The binder covered a largely helical patch on a bacterial mitomycin resistance protein, where lysine, arginine and glutamate side chains lay among leucines, with short loops at the edges.

Target sequence: MAASIEISSLKRAGNLQDLISVGPATLRDFELLGIRSVAQLAKSNPSKMYRRLCELTGETQDICCLDVFQAAVAQARSPRLAPEKSVWWYWSRKRKARRGKA

Starting antibody Fv: VH: EVQLVQSGAEVKKPGESLKISCKGSGYDFTSDMIGWVRQMPGKGLEWMGIIYPLGSLTRYSPSFQGQVTISADKSITTAYLQWSSLKASDTAMYYCARVELMTGYDYWGQGTLVTVSS VL: DIVMTQTPLSSPVTLGQPASISCRSSQSLLYLGDFDDLSWLQQRPGQPPRLLIYDASTRFSGVPDRFSGSGAGTDFTLKISRVEAEDVGVYYCMQHYQHPRTFGGGTKVEIK

Predicted complex (target, then binder):
Amino acid sequence: MAASIEISSLKRAGNLQDLISVGPATLRDFELLGIRSVAQLAKSNPSKMYRRLCELTGETQDICCLDVFQAAVAQARSPRLAPEKSVWWYWSRKRKARRGKA
Amino acid sequence: EVQLVQSGAEVKKPGESLKISCKGSGYDFTSDMIGWVRQMPGKGLEWMGIIYPLGSLTRYSPSFQGQVTISADKSITTAYLQWSSLKASDTAMYYCARVELMTGYDYWGQGTLVTVSS
Amino acid sequence: DIVMTQTPLSSPVTLGQPASISCRSSQSLLYLGDFDDLSWLQQRPGQPPRLLIYDASTRFSGVPDRFSGSGAGTDFTLKISRVEAEDVGVYYCMQHYQHPRTFGGGTKVEIK
Repeated sequence: MAASIEISSLKRAGNLQDLISVGPATLRDFELLGIRSVAQLAKSNPSKMYRRLCELTGETQDICCLDVFQAAVAQARSPRLAPEKSVWWYWSRKRKARRGKA
Repeated sequence: EVQLVQSGAEVKKPGESLKISCKGSGYDFTSDMIGWVRQMPGKGLEWMGIIYPLGSLTRYSPSFQGQVTISADKSITTAYLQWSSLKASDTAMYYCARVELMTGYDYWGQGTLVTVSS
Repeated sequence: DIVMTQTPLSSPVTLGQPASISCRSSQSLLYLGDFDDLSWLQQRPGQPPRLLIYDASTRFSGVPDRFSGSGAGTDFTLKISRVEAEDVGVYYCMQHYQHPRTFGGGTKVEIK
């Protein structure tokens, strides 16, 4: 049995600010990307979000932004998300493992 | 439904200024970028640049940097392409397109024919 | 700048027969190991361009399934399984991988 409190059972708020791993900087990134809601975020691709953010700012962004976007999109898509997938360093480790095998 | 409607054809002389428009509707204009593309008579497509209307952020192709100005007025959901001094070589069809995050250049305007002749 | 090279320049095709268009990029378009950042556009005579395929192989909404995209990295193909009269036009590949965006030179599909 899952813990007595699951993310899905707490019903995620409809606000982007309530997502785990999403701080003020990421909220500003969402504003730049035109992402206004959790529903809109759920339809997005983290790599495309990262690419566009780099384009909009004219700079290569810290790659951890991608990891945060992965965590945010995963939460937006899954009412029963495994808690470890809500934290950006889970995605950082997954990305680094994938790069090592490429 | 998503629509991009461009201003009508223009006939101009060299040295004149011009501002053509692209009005978006059927979507949140501030959520997507607008790209501009040139097509010279009988030629292929050339990417000119993009604007993100929400932040008024623009990027130009190096070939068009300093040659045109891309702007937007989000209050009337309209993007613009502007010349301060037209040349005969600016004679072309000009298209705007929505640059959606997932699909890219998915909806295009009908085009604006600009003819510059002495 | 990424150079996009299309072949053939012109593709005369008998109605109902397949057409195949090639696009080659001067560098890989695979973004972050996730997707190939290439689109295919159709421009019918006298009309604006129209999106057919994005991410190298994903059909855009409303595009008939006789259009298919394939390939990866630097080599991409657009196929029309059975050419219809309405498929006459010029087809362009476009890369979105990096600034500035660039197009292929176009391939004209025509009925012979």

All structures and binding effects here are model predictions, so experiments might show something different. Numbering is sequential along each chain and follows no antibody scheme. Binder residues are marked VH or VL, and unmarked residues belong to the target.

The first variant changed VH methionine 33 to glycine in CDR-H1, removing a side chain that lay against the target's Arg52 and Leu56. Per the model, this probably enhanced recognition of the target, and the variant became the running best. Glycine only grazed Arg52, but VH Tyr52 left the target's Leu32 to settle against Arg52 and Glu55, hydrogen-bonding to the latter. The methionine may have been keeping this tyrosine from a better position.

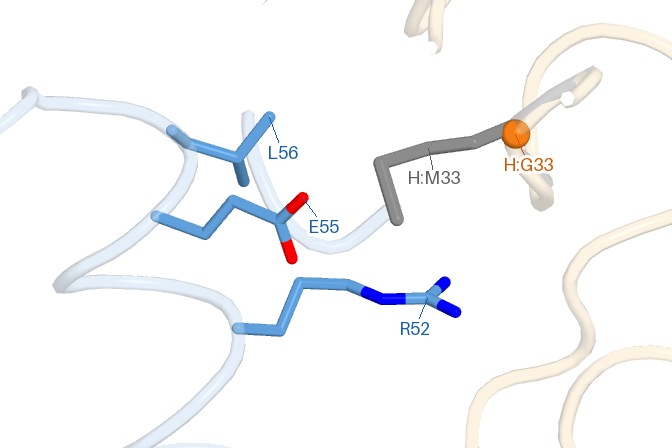
VH methionine 33 to glycine, with the old side chain gray, the new residue orange, and target Arg52, Glu55 and Leu56 blue. Dashes in these pictures mark polar contacts in a single prediction; some don't hold up in repeat predictions, and the text doesn't count them.

Changing VH threonine 30 to serine altered a CDR-H1 residue that hydrogen-bonded to Arg36, in a target loop. In this variant, the predicted interaction was preserved, and the running best stood. The serine made no lasting contact, but VH Ser31 took up a bond to Arg36, which may have compensated.

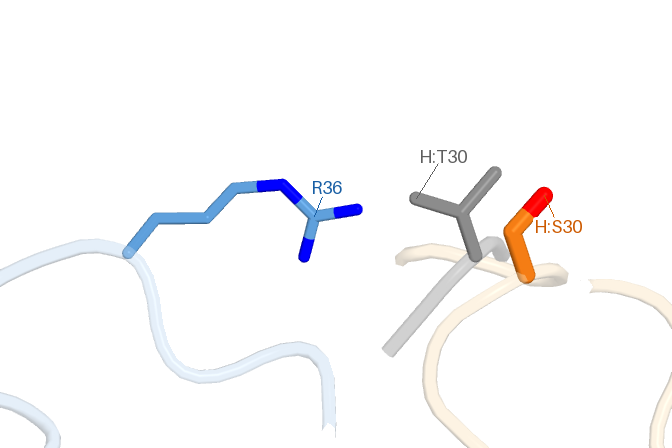
VH threonine 30 to serine, with target Arg36.

Nearby, VH aspartate 28 to serine removed the charge that formed a salt bridge with Arg36. The variant was predicted to associate about as readily as the running best and was not carried forward. Serine scarcely reached Arg36, while VH Ser31 again bonded to it, suggesting that this salt bridge was replaceable.

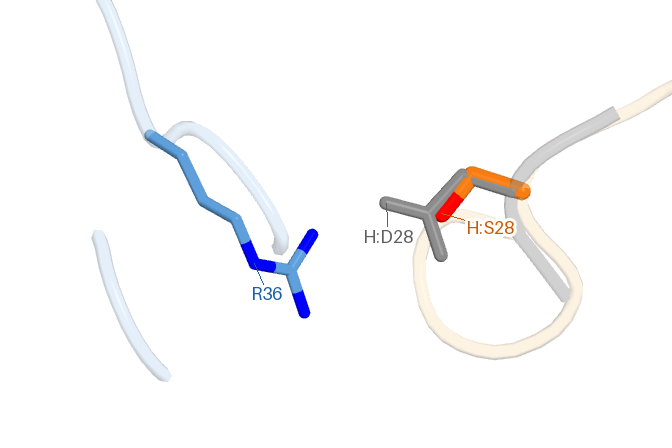
VH aspartate 28 to serine, with target Arg36.

In CDR-L1, VL aspartate 37 to arginine reversed a charge that had paired with Arg51. For predicted binding, the edit was severely detrimental, and aspartate stayed. The variant could not be placed reliably on the target, so its contacts were unknown. A longer, positive side chain facing Arg51 would plausibly bring both repulsion and crowding.

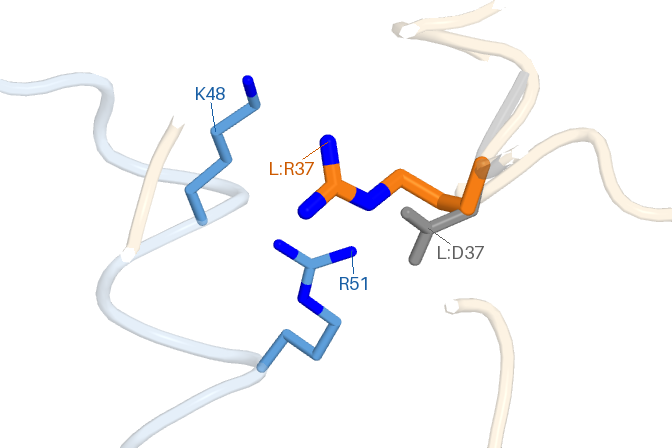
VL aspartate 37 to arginine, laid onto the earlier design's pose, with target Lys48 and Arg51.

In CDR-H2, VH leucine 57 to valine shortened a side chain resting on Leu56. According to the model, recognition probably improved greatly, and this became the running best. Valine still rested on Leu56, and VL Arg101 came close to the like-charged Arg51, hardly an obvious advantage. The compact side chain may have fitted better, but the contacts did not explain so large a gain.

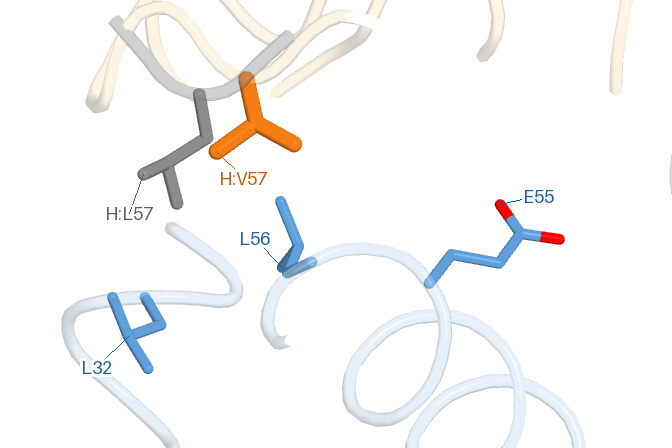
VH leucine 57 to valine, with target Leu32, Glu55 and Leu56.

The edit of VL leucine 32 to glutamate put a charge where CDR-L1 leaned on Ser47 and Tyr50. The modelled interaction was weakened, and leucine was retained. Glutamate only brushed Ser47 and Arg98. It probably gave up useful nonpolar packing without finding a firm charged partner in return.

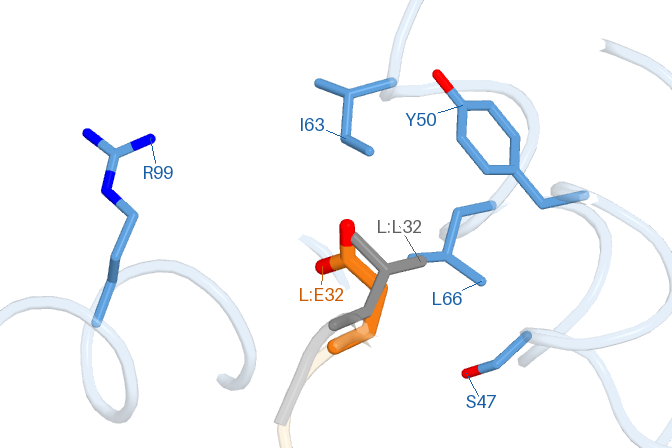
VL leucine 32 to glutamate, with target Ser47, Tyr50, Ile63, Leu66 and Arg99.

Next door, VL tyrosine 31 to asparagine replaced a ring that lay against Ser47 and Arg51. This variant was expected to associate less readily than the running best and was set aside. Asparagine touched Arg51 and hydrogen-bonded to it, but Arg51 lost contact with VL Phe35 and traded its bond to the backbone of VL His96 for one to VL Tyr97. The new polar contacts apparently could not replace a broad aromatic surface.

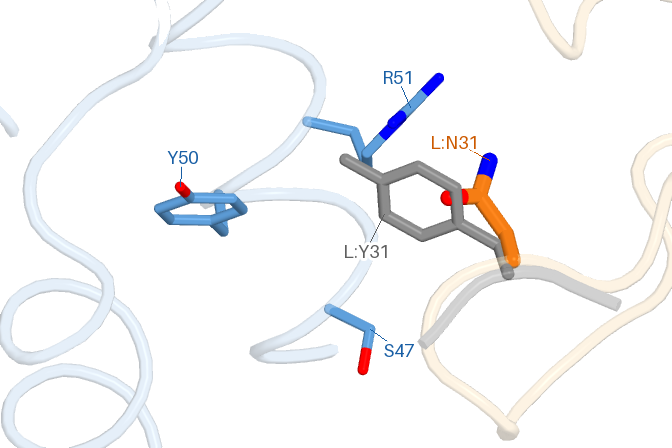
VL tyrosine 31 to asparagine, with target Ser47, Tyr50 and Arg51.

In CDR-H3, VH leucine 101 to tyrosine enlarged a residue nestled against Lys48, Met49 and Arg52. The edit was detrimental to computed binding and was dropped. Tyrosine kept those neighbours and added a hydrogen bond to Ser44, but contacts shifted elsewhere: VH Thr30 lost its bond to Arg36, VH Val57 left Leu56, and VH Arg59 lost its bond to the Glu55 backbone. Accommodating the ring may have displaced the other loops.

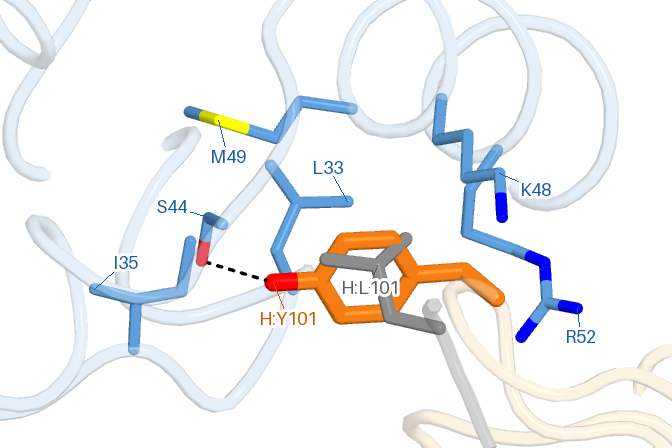
VH leucine 101 to tyrosine, with target Ser44, Lys48, Met49 and Arg52.

At the same site, VH leucine 101 to isoleucine kept the side chain's size but moved its branch point. Per the model, this probably impaired recognition, so leucine remained. Isoleucine touched the same target residues, leaving no clear explanation in the contacts. Together with the tyrosine result, this suggested that leucine's particular shape mattered.

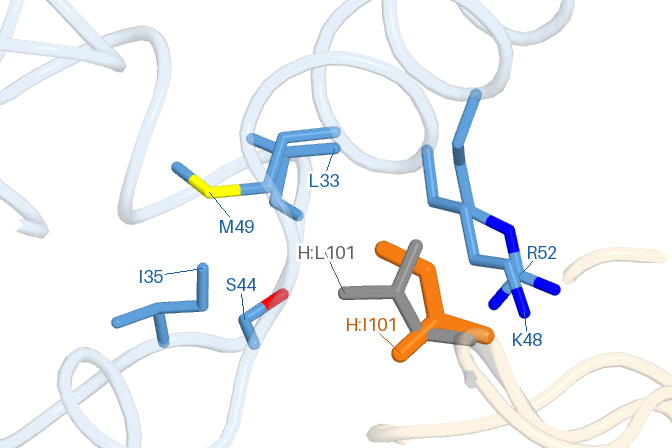
VH leucine 101 to isoleucine, with target Lys48, Met49 and Arg52.

In CDR-L3, VL histidine 96 to glutamate changed a residue whose backbone hydrogen-bonded to Arg51. The predicted interaction was strengthened, and the variant became the running best. The backbone bond persisted, and VL Arg101 no longer sat close to Arg51, although that separation had also occurred in poorer variants. Glutamate formed no salt bridge with the target, but its negative charge may have suited these positive surroundings.

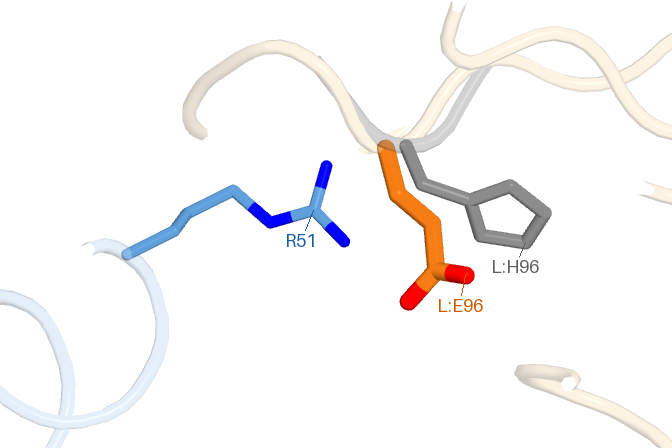
VL histidine 96 to glutamate, with target Arg51.

The edit of VH tyrosine 52 to leucine removed the CDR-H2 ring that covered Arg52, Glu55 and Leu56 and hydrogen-bonded to Glu55. The variant was predicted to associate far less readily than the running best and was discarded. Leucine reached the same residues but could not supply the hydrogen bond. The salt bridge from VH Asp32 to Arg52 and the bond from VH Ser31 to Gly34 also disappeared, so tyrosine probably supported the surrounding contacts too.

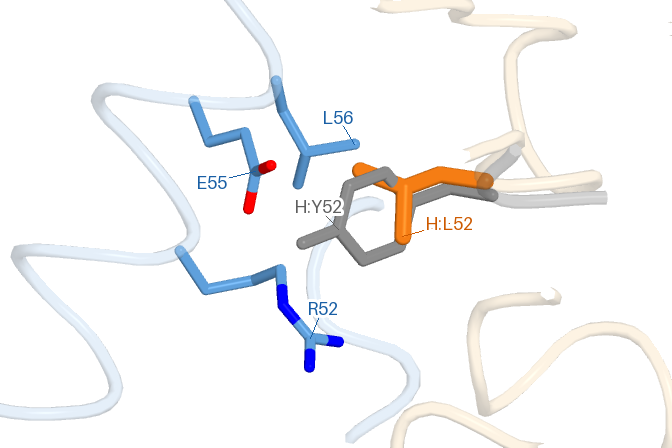
VH tyrosine 52 to leucine, with target Arg52, Glu55 and Leu56.

Changing VL histidine 99 to leucine altered a CDR-L3 residue in only glancing contact with Glu55. As far as predicted binding went, the edit was neutral, and it was not kept. Leucine packed against Glu55 while VH Arg59 ceased to, perhaps an even exchange.

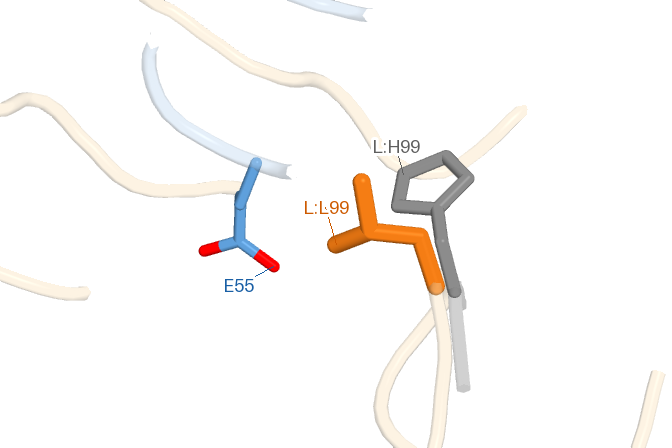
VL histidine 99 to leucine, with target Glu55.

With VH tyrosine 52 to methionine, a flexible chain replaced the ring over Arg52, Glu55 and Leu56. The model indicated that recognition was probably greatly impaired, and tyrosine stayed. Methionine lay against Leu33 and Leu56 instead, and Arg52 lost its links to VH Asp32 and the VH Val99 backbone. New contacts elsewhere, including VH Ser31 with Gln40, apparently did not offset the looser hold on Arg52 and Glu55.

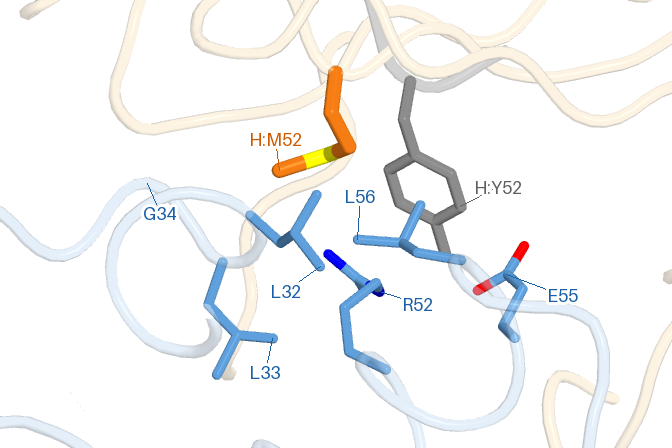
VH tyrosine 52 to methionine, with target Leu33, Arg52, Glu55 and Leu56.

In CDR-H3, VH valine 99 to aspartate added a charge at a residue whose backbone bonded to Arg52. The computed interaction was preserved, leaving the running best unchanged. Aspartate kept that bond and formed a salt bridge with Arg52. The cost of stripping water from a carboxylate may have cancelled the added attraction.

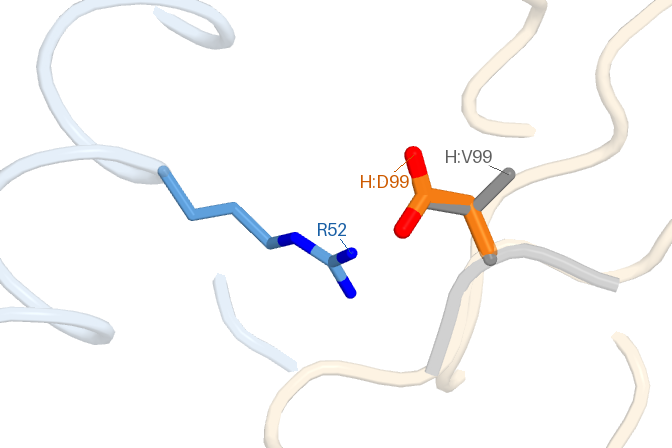
VH valine 99 to aspartate, with target Arg52.

Further along that loop, VH methionine 102 to asparagine replaced a side chain spread across Ser44, Asn45 and Lys48. The variant was expected to associate about as readily as the running best and was not adopted. Asparagine retained the Ser44 contact and this position's backbone bond to Lys48, and it hydrogen-bonded to the backbones of Lys43 and Asn45. Polar contacts seemed able to stand in for packing here.

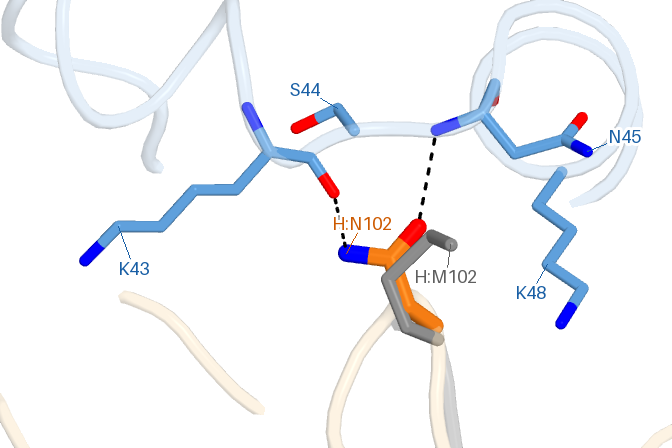
VH methionine 102 to asparagine, with target Lys43, Ser44, Asn45 and Lys48.

In CDR-L1, VL phenylalanine 35 to tyrosine added a hydroxyl to a ring touching Ser47, Lys48 and Arg51. The edit was neutral for modelled binding, and phenylalanine remained. Tyrosine still lay on Ser47 and Lys48 but met Arg51 through a hydrogen bond, probably of similar worth to the packing it replaced.

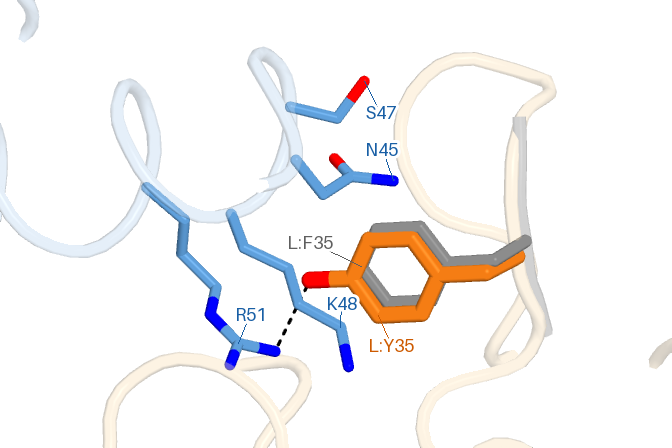
VL phenylalanine 35 to tyrosine, with target Asn45, Ser47, Lys48 and Arg51.

The edit of VH tyrosine 52 to alanine cut the side chain spanning Arg52, Glu55 and Leu56 down to a methyl group. Per the model, this probably impaired recognition, and it was not kept. Alanine touched only Leu56, and the salt bridge from VH Asp32 to Arg52 was lost again. However, VH Ile50 reached Glu55, and CDR-H1 made new bonds to Arg36 and Gln40. Room for such adjustments might explain why the penalty was milder than with leucine or methionine.

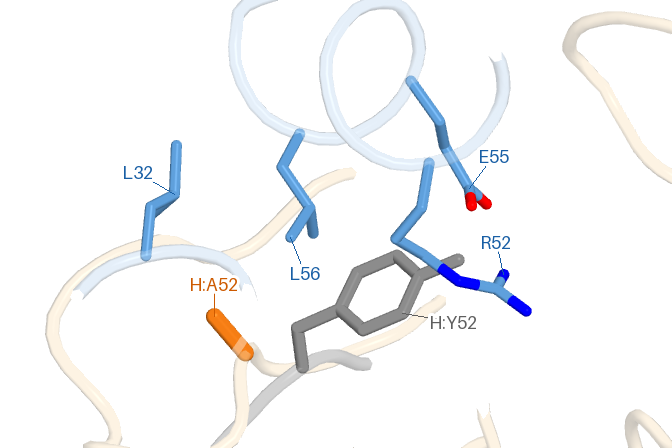
VH tyrosine 52 to alanine, with target Leu32, Arg52, Glu55 and Leu56.

In CDR-L3, VL tyrosine 97 to leucine replaced a ring that merely skimmed Arg51. The predicted interaction was preserved, and the running best stood. Leucine was just as peripheral, suggesting that neither side chain contributed much. The VH Asp32 salt bridge vanished here as well, so its loss alone probably did not account for the penalties at VH position 52.

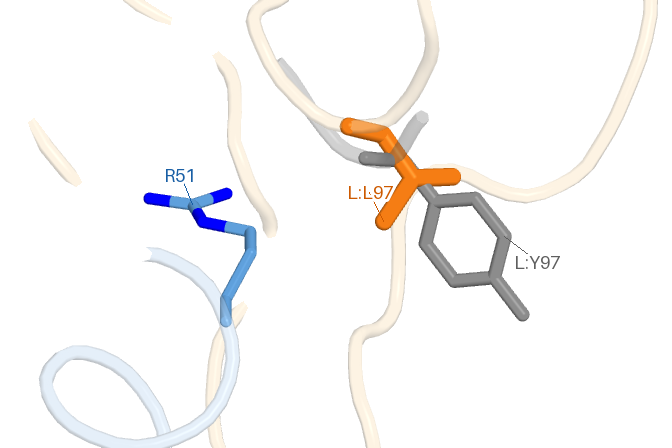
VL tyrosine 97 to leucine, with target Arg51.

The best design overall carried VH methionine 33 to glycine, VH leucine 57 to valine and VL histidine 96 to glutamate. It was predicted to bind far better than the start, with a confidently modelled interface.

Final sequence: VH: EVQLVQSGAEVKKPGESLKISCKGSGYDFTSDGIGWVRQMPGKGLEWMGIIYPLGSVTRYSPSFQGQVTISADKSITTAYLQWSSLKASDTAMYYCARVELMTGYDYWGQGTLVTVSS VL: DIVMTQTPLSSPVTLGQPASISCRSSQSLLYLGDFDDLSWLQQRPGQPPRLLIYDASTRFSGVPDRFSGSGAGTDFTLKISRVEAEDVGVYYCMQEYQHPRTFGGGTKVEIK

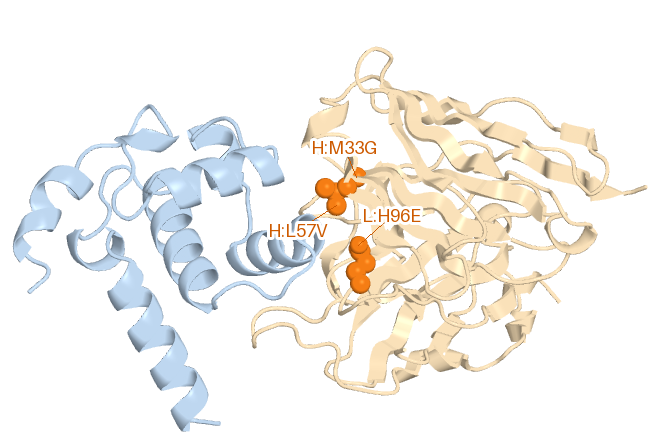
The whole final complex, with the target pale blue, the binder pale orange and the side chains that differ from the start as orange spheres.

The predictions favored a binder built around the target's helical stretch from Ser47 to Leu56. On VH, that meant a hydrogen-bonding aromatic, Tyr52, over the target's Arg52 and Glu55, with tiny VH Gly33 apparently leaving it room. Compact VH Val57 suited Leu56, and VH Leu101 fitted against Lys48, Met49 and Arg52. Around Arg51, the preference was for acidic VL Asp37 and VL Glu96, with aromatic VL Tyr31 and nonpolar VL Leu32 covering the adjoining surface. VH positions 28, 30, 99 and 102 and VL positions 35, 97 and 99 tolerated the substitutions tried.

Above all, the predictions disfavored arginine at VL position 37 and loss of VH Tyr52, followed by a bulkier or differently branched residue at VH position 101 and polar replacements for VL Tyr31 or VL Leu32. An added hydrogen bond or salt bridge did not by itself ensure better predicted binding.